The target is spore coat protein CotF from Bacillaceae.

Target sequence: MRHRYNPNEHIHPYYYYPWYDIYRSYQPTTQRQNYPEVDPTQFKESAAAFQELLNDASELLGRLSESEEFAFDVMTAAQEDDLEEVKRLLESTGIHNEVEIDYNPDGITMMMQTDVEGLDCCHLEMDLRW

Starting binder: MDDDFEDRPAKLTAEFRANGMEFRLTIRFKNAKGFKPAIKLLKEFVEILQKFADGEVTDEEFDEELEEFADENYSADIKATLRAEYIG

In silico complex, binder last:
């Protein structure tokens, strides 16, 4: 039996560490059902796709955190509601995945997602406030 | 110092779904300075997923790596939550 509780987790006074609870309920049926089993290849492909999203996010966020001029340009374009310029700036970082952009007076949300074989496996959301 | 949410308005949320499992990792931090360590944390998470996918670890070893990951990866700059469940 697996426990999500680790006695050392509640000794960390300044950080919130969630427990996690992973269990697998396997209920094999003696009746044949003709729907497909979960595909282990899909897990591998999904993990690889997720890594690529993170590589793109790293490039994008690295530019935002390390270049005041780039961050100012993105913020200015978003505040002028110039979606094409925001997208152009973000794409100039060399990312491979499309970025969906949403902004409001409080900040910007950048979203990247991908699917593998029709499963929306991987979603990354980055919220910044200005 | 106890006002975690108001002190960490920036957020990075990652969802990963495969093999009837769903993982959601949420990382909160103060400003753009926290994005690099947050991305590094997510990359380490995905490396654990890839080990499992490649058969390098058993189910029990996978759970142990996730638990160690959750226990080891926090700092004063970021606060993270990991939730994983089997969804069928």
């Amino acid at each position: 039996m697996r426990h999500r509780y680790n006695p050392n987790e509640h000794i960390h006074p300044y950080y919130y560490y969630p427990w996690y609870d992973i269990y697998r309920s396997y209920q094999p049926t003696t009746q044949r059902q003709n729907y497909p089993e979960v595909d282990p290849t899909q897990f591998k492909e999904s993990a690889a796709a997720f890594q690529e999203l993170l590589n793109d996010a790293s490039e994008l966020l690295g530019r935002l955190s390390e270049s005041e001029e780039f961050a100012f340009d993105v913020m200015t374009a978003a505040q002028e509601d110039d979606l094409e310029e925001v997208k152009r700036l973000l794409e100039s970082t060399g990312i491979h995945n499309e970025v969906e952009i949403d902004y409001n007076p409080d900040g910007i949300t950048m979203m990247m997602q991908t699917d593998v074989e029709g499963l929306d496996c991987c979603h990354l959301e980055m919220d910044l406030r200005w | 110092m106890d006002d975690d949410f108001e002190d960490r308005p920036a957020k990075l949320t990652a969802e990963f779904r495969a093999n009837g499992m769903e993982f959601r990792l949420t990382i909160r931090f103060k400003n753009a300075k926290g994005f690099k360590p947050a991305i590094k944390l997510l990359k380490e998470f995905v490396e654990i997923l890839q080990k499992f996918a490649d058969g390098e670890v058993t189910d029990e070893e996978f759970d142990e790596e996730l638990e160690e990951f959750a226990d080891e990866n926090y700092s004063a700059d970021i606060k993270a939550t990991l939730r994983a469940e089997y969804i069928g």

All structures and binding outcomes here are computed predictions, not measurements.

## Round 1: Glu67Gln

Problem: Glu67, in the binder's second helix, rests against target Tyr20. Would Glu67Gln be an upgrade for binding?

Solution: No, the prediction is more of a wash. The pose shifts and Gln67 hydrogen-bonds to Tyr20, suggesting that the negative charge is dispensable. The starting design remains the current lead.

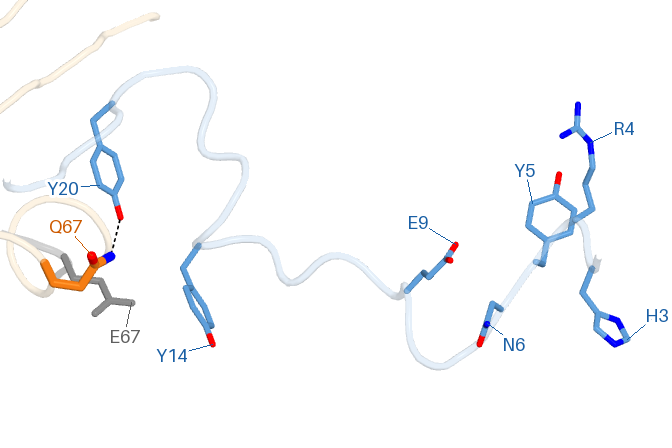
Glu67Gln, old side chain gray and new orange, with target residues in blue, including Tyr14 and Tyr20. The close-ups each come from a single predicted structure, whose polar contacts are dashed; a bond that most other predictions lack is treated as absent in the text.

## Round 2: Tyr74Gln

Problem: Binder Tyr74, in the same helix, touches target Tyr15 and Tyr17. Does Tyr74Gln enhance binding?

Solution: No, predicted binding is essentially unaltered. Gln74 has no lasting partner, and binder Leu12 trades target Leu124 for Leu61. The ring's contacts seem to matter little. The lead stands.

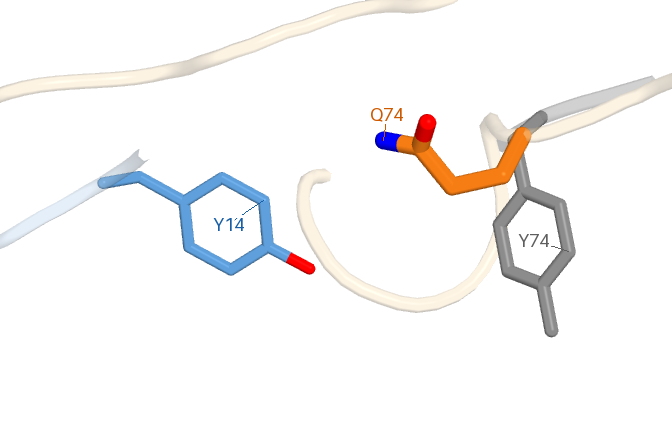
Tyr74Gln near target Tyr14, with the old binder overlaid on the new pose.

## Round 3: Glu72Phe

Problem: Glu72, also in the binder's second helix, makes no consistent target contact. Does Glu72Phe give better affinity than the current lead has?

Solution: No, computed affinity is about equal. The new ring also finds nothing to settle against, and the substitution is dropped.

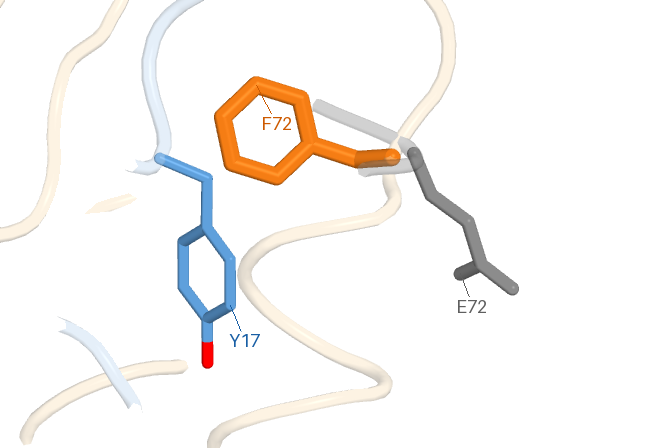
Glu72Phe with target Tyr17.

## Round 4: Lys11Arg

Problem: Lys11, in the binder's first strand, lies against target Asp127, forming a backbone hydrogen bond and a salt bridge. After Lys11Arg, how well does the design bind?

Solution: Probably about as well as before, by prediction. Arginine, also positive, preserves these interactions. Binder Asn19, Phe52 and Tyr86 pick up target Asp39, Val38 and Pro36 respectively, without evident benefit. Lys11 stays.

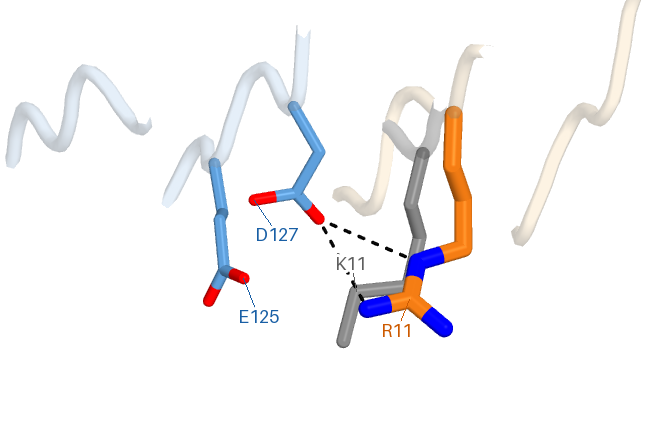
Lys11Arg with target Glu125 and Asp127.

## Round 5: Leu49Ile

Problem: Leu49, in the binder's first helix, presses against target Phe50. Does the Leu49Ile variant still hold on as well?

Solution: No, it is predicted to hold less well. Ile49 meets target Phe43 instead, while binder Phe45, Val46 and Phe52 lose target Phe50, Leu54 and Phe43 respectively. Branching nearer the backbone probably disturbs the fit of this hydrophobic face. Leu49 stays.

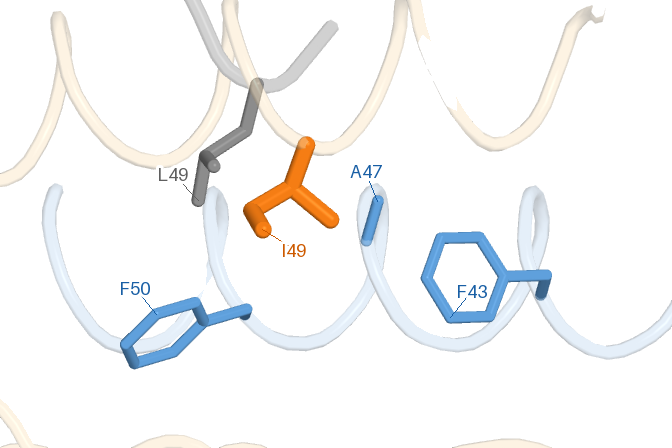
Leu49Ile with target Phe43, Ala47 and Phe50.

## Round 6: Leu49Asp

Problem: Suppose the same binder leucine, beside target Phe50, becomes aspartate. Would Leu49Asp be an upgrade?

Solution: No, a large predicted downgrade. No reliable bound arrangement emerges, so there are no contacts to read. Burying a charge among aromatic rings is likely costly, since it sheds water without gaining a partner. The lead is unchanged.

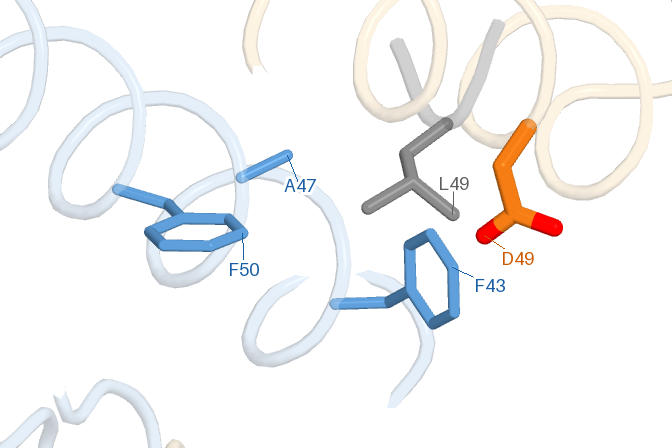
Leu49Asp overlaid on the earlier pose, with target Phe43, Ala47 and Phe50.

## Round 7: Asp63Arg

Problem: Asp63, in the binder's second helix, has no regular target partner. Does Asp63Arg enhance binding?

Solution: No, modelled binding is about the same. Arg63 reaches target Tyr23, but binder Phe45 leaves target Phe50, so gain and loss may cancel. Asp63 is retained.

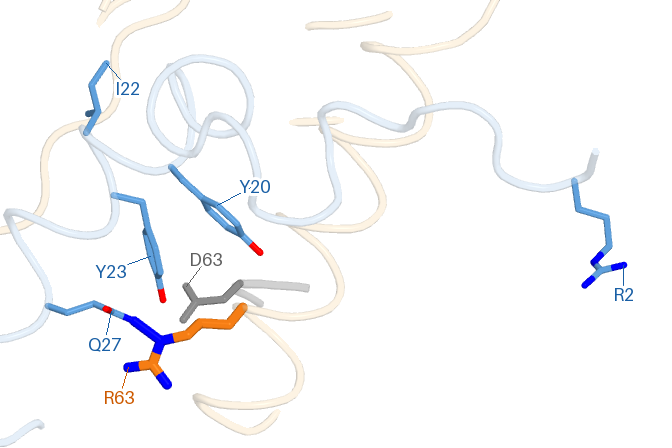
Asp63Arg with target residues including Tyr20, Ile22 and Tyr23.

## Round 8: Leu49Tyr

Problem: Leu49Tyr puts an aromatic ring where the binder's leucine meets target Phe50. Does it give better affinity than the current lead has?

Solution: No, far poorer predicted affinity. Tyr49 only grazes target Phe43. Binder Phe16 and Phe52 lose that residue, and binder Phe45 loses Phe50. Tyrosine is probably too bulky here, and new contacts from binder Lys79 and Ala80 to target Tyr14 and Trp19 do not compensate. Leucine stays.

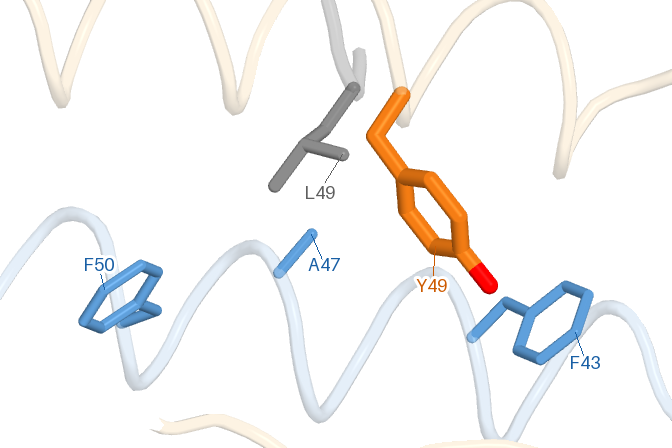
Leu49Tyr with target Phe43, Ala47 and Phe50.

## Round 9: Leu82Ser

Problem: Leu82, in the binder's second helix, just brushes target Trp19 and Tyr20. After Leu82Ser, how well does the design bind?

Solution: Probably better than before, according to the prediction. Ser82 makes no persistent contact, while in the shifted pose binder Phe52 gains target Val38. A small polar residue may let the binder settle better, though the contacts do not clearly explain the gain. This variant becomes the current lead.

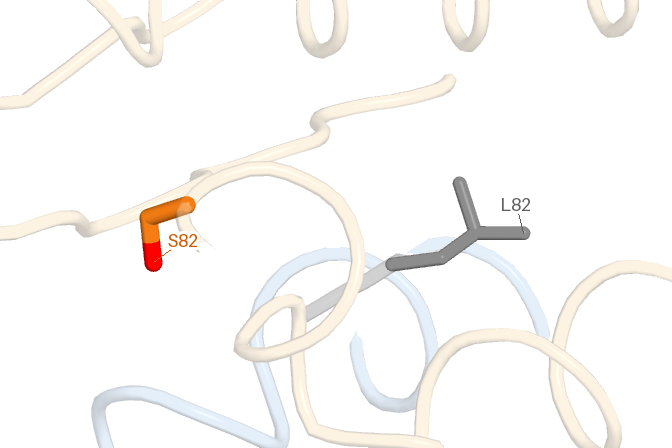
Leu82Ser, with the old binder overlaid on the new pose and no target residue near enough to draw.

## Round 10: Glu67Leu

Problem: In the new lead, binder Glu67 no longer touches the target consistently. Does the Glu67Leu variant still hold on as well?

Solution: Yes, just as well in the model. Leu67 has no partner either, so its greasy surface apparently goes unused, and binder Phe52 slips off target Val38. The substitution is set aside.

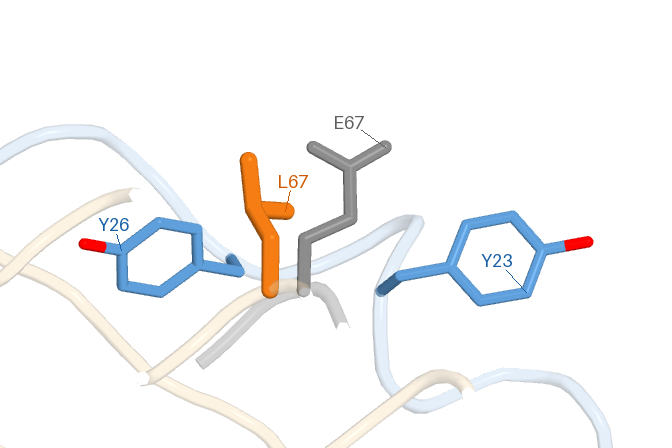
Glu67Leu with target Tyr23 and Tyr26.

## Round 11: Thr26Gly

Problem: Thr26, in the binder's second strand, lacks a stable target contact. Would Thr26Gly be an upgrade?

Solution: No, it computes as a wash. Gly26 forms a backbone hydrogen bond with target Asp21. Binder Arg24 and Leu49 gain target Tyr23 and Phe50, while binder Phe52 loses target Val38. Glycine's flexibility in a strand may offset the gains. Thr26 stays.

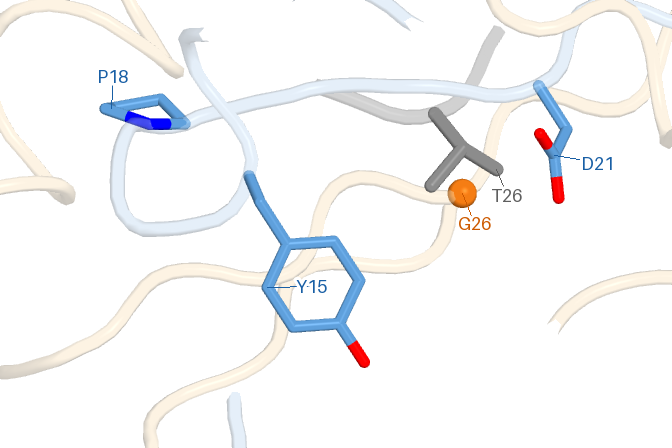
Thr26Gly with target Tyr15, Pro18 and Asp21.

## Round 12: Gln50Glu

Problem: Gln50, in the binder's first helix, skims target Ala47 and Gln51. Does Gln50Glu enhance binding?

Solution: No, binding is expected to stay much the same. The similarly sized glutamate skims the same residues, probably too lightly for its charge to matter. The lead stands.

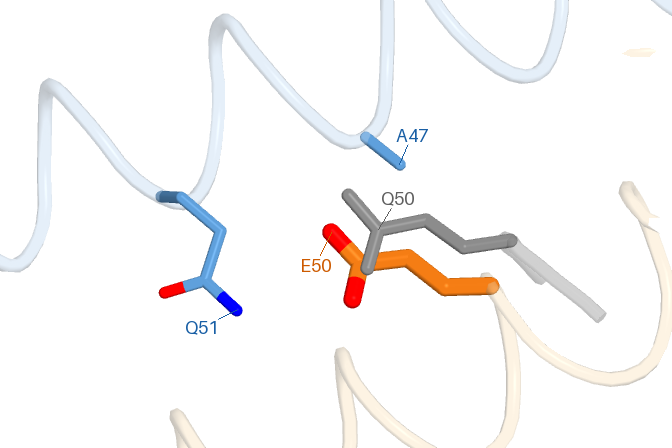
Gln50Glu with target Ala47 and Gln51.

## Round 13: Glu60Leu

Problem: Glu60, in the binder's second helix, does not reliably engage the target. Does Glu60Leu give better affinity?

Solution: No, predicted affinity is about equal. Leu60 is likewise unengaged, presumably burying nothing useful, and is not kept.

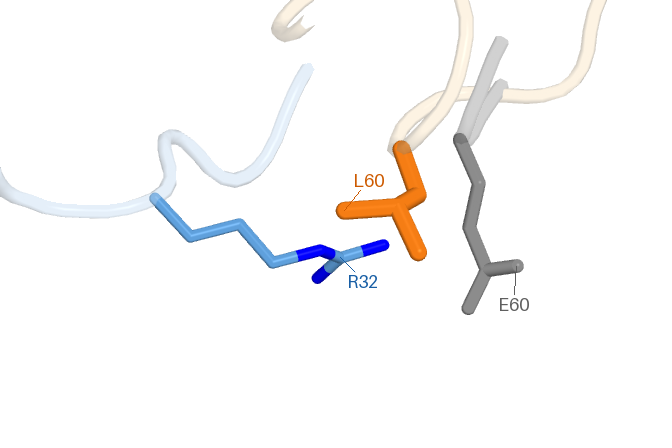
Glu60Leu near target Arg32, with the old binder overlaid on the new pose.

## Round 14: Ala32Leu

Problem: Ala32, in the loop before the binder's first helix, touches target Leu128. After Ala32Leu, how well does the design bind?

Solution: Probably better than before, as modelled. Leu32 keeps Leu128 and adds target Leu61, Leu64 and Ser65, likely filling a hydrophobic space that alanine leaves open. Binder Phe35 moves from target Met126 and Leu128 to Gly62 and Ser65, and binder Leu12 loses target Leu124. Ala32Leu joins Leu82Ser in the current lead.

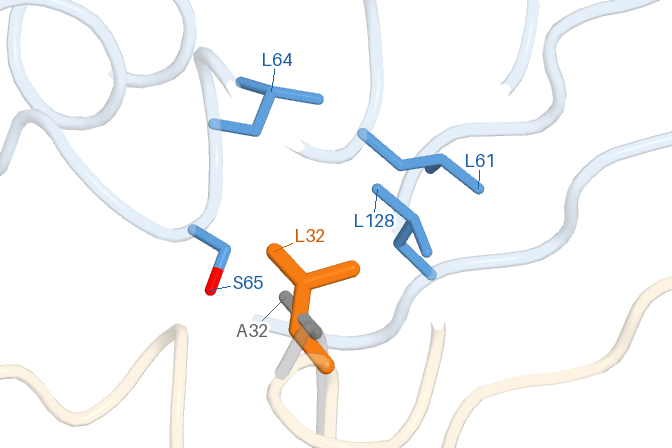
Ala32Leu with target Leu61, Leu64, Ser65 and Leu128.

## Round 15: Ala84Val

Problem: Ala84, in a loop near the binder's end, has no lasting target contact. Does the Ala84Val variant still hold on as well?

Solution: No, its predicted hold is far weaker. Val84 finds no partner either. Binder Arg8 and Phe45 lose target Trp130 and Phe50, although binder Val46 and Gln50 gain target Ala47, and Gln50 hydrogen-bonds to target Gln51. The harm seems indirect, and local contacts do not explain it. Ala84 stays.

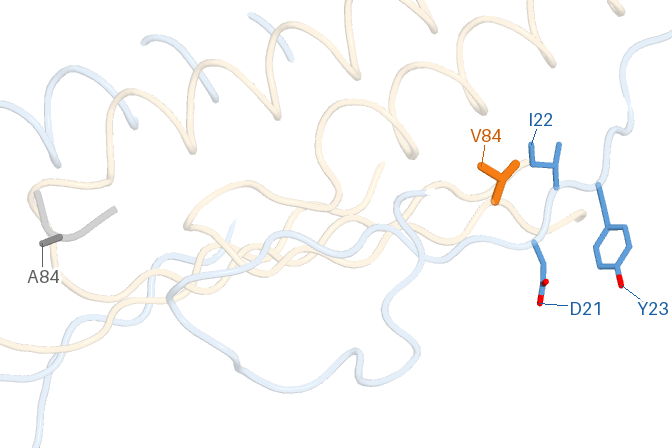
Ala84Val near target Asp21, Ile22 and Tyr23, with the old binder overlaid on the new pose.

## Round 16: Phe35Tyr

Problem: Phe35, in the binder's first helix, lies across target Ser58, Leu61, Gly62 and Ser65. Would Phe35Tyr be an upgrade?

Solution: No, more of a wash in the prediction. Tyr35 gives up Ser58, keeps the rest and hydrogen-bonds to target Glu66, a bond perhaps worth little in competition with water. Phe35 stays.

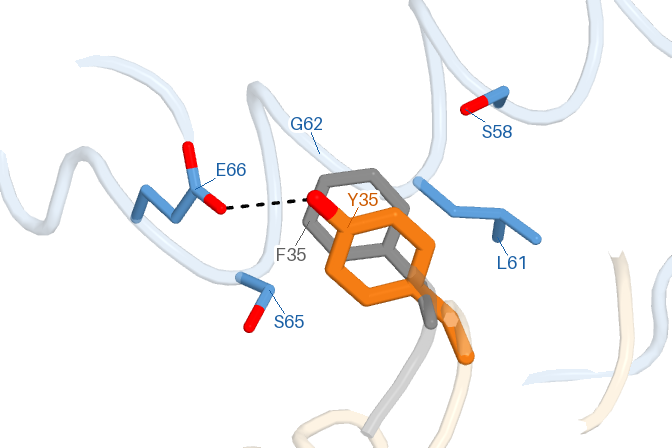
Phe35Tyr with target Ser58, Leu61, Gly62, Ser65 and Glu66.

## What CotF wants from a binder

The best design carries Ala32Leu/Leu82Ser and is predicted to bind far better than the starting one.

Final binder: MDDDFEDRPAKLTAEFRANGMEFRLTIRFKNLKGFKPAIKLLKEFVEILQKFADGEVTDEEFDEELEEFADENYSADIKATSRAEYIG

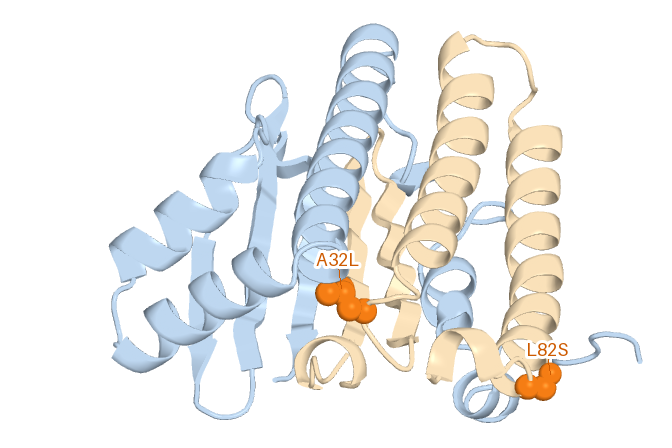
The whole final complex, target pale blue and binder pale orange, with the Ala32Leu/Leu82Ser side chains as orange spheres.

The predictions favor a binder whose Pro9, Lys11, Thr13, Glu15 and Arg17 pair backbones with the target strand spanning Cys121 to Arg129. Either lysine or arginine at binder position 11 suits target Asp127.

Alongside that strand, they favor hydrophobic cover for target Phe43 and Phe50, supplied by binder residues including Phe16, Phe45, Val46, Leu49 and Phe52. Position 49 appears to need leucine's shape as well as its greasiness, since isoleucine fares worse and aspartate and tyrosine far worse. Leucine at binder position 32 suits the patch around target Leu61, Leu64 and Leu128, with phenylalanine or tyrosine nearby at binder position 35.

Near the binder's end, the predictions favor small residues: serine over leucine at 82, and alanine over valine at 84. They give no reason to add hydrophobic side chains at unengaged positions such as 60, 67 and 72, or to chase isolated hydrogen bonds outside the core.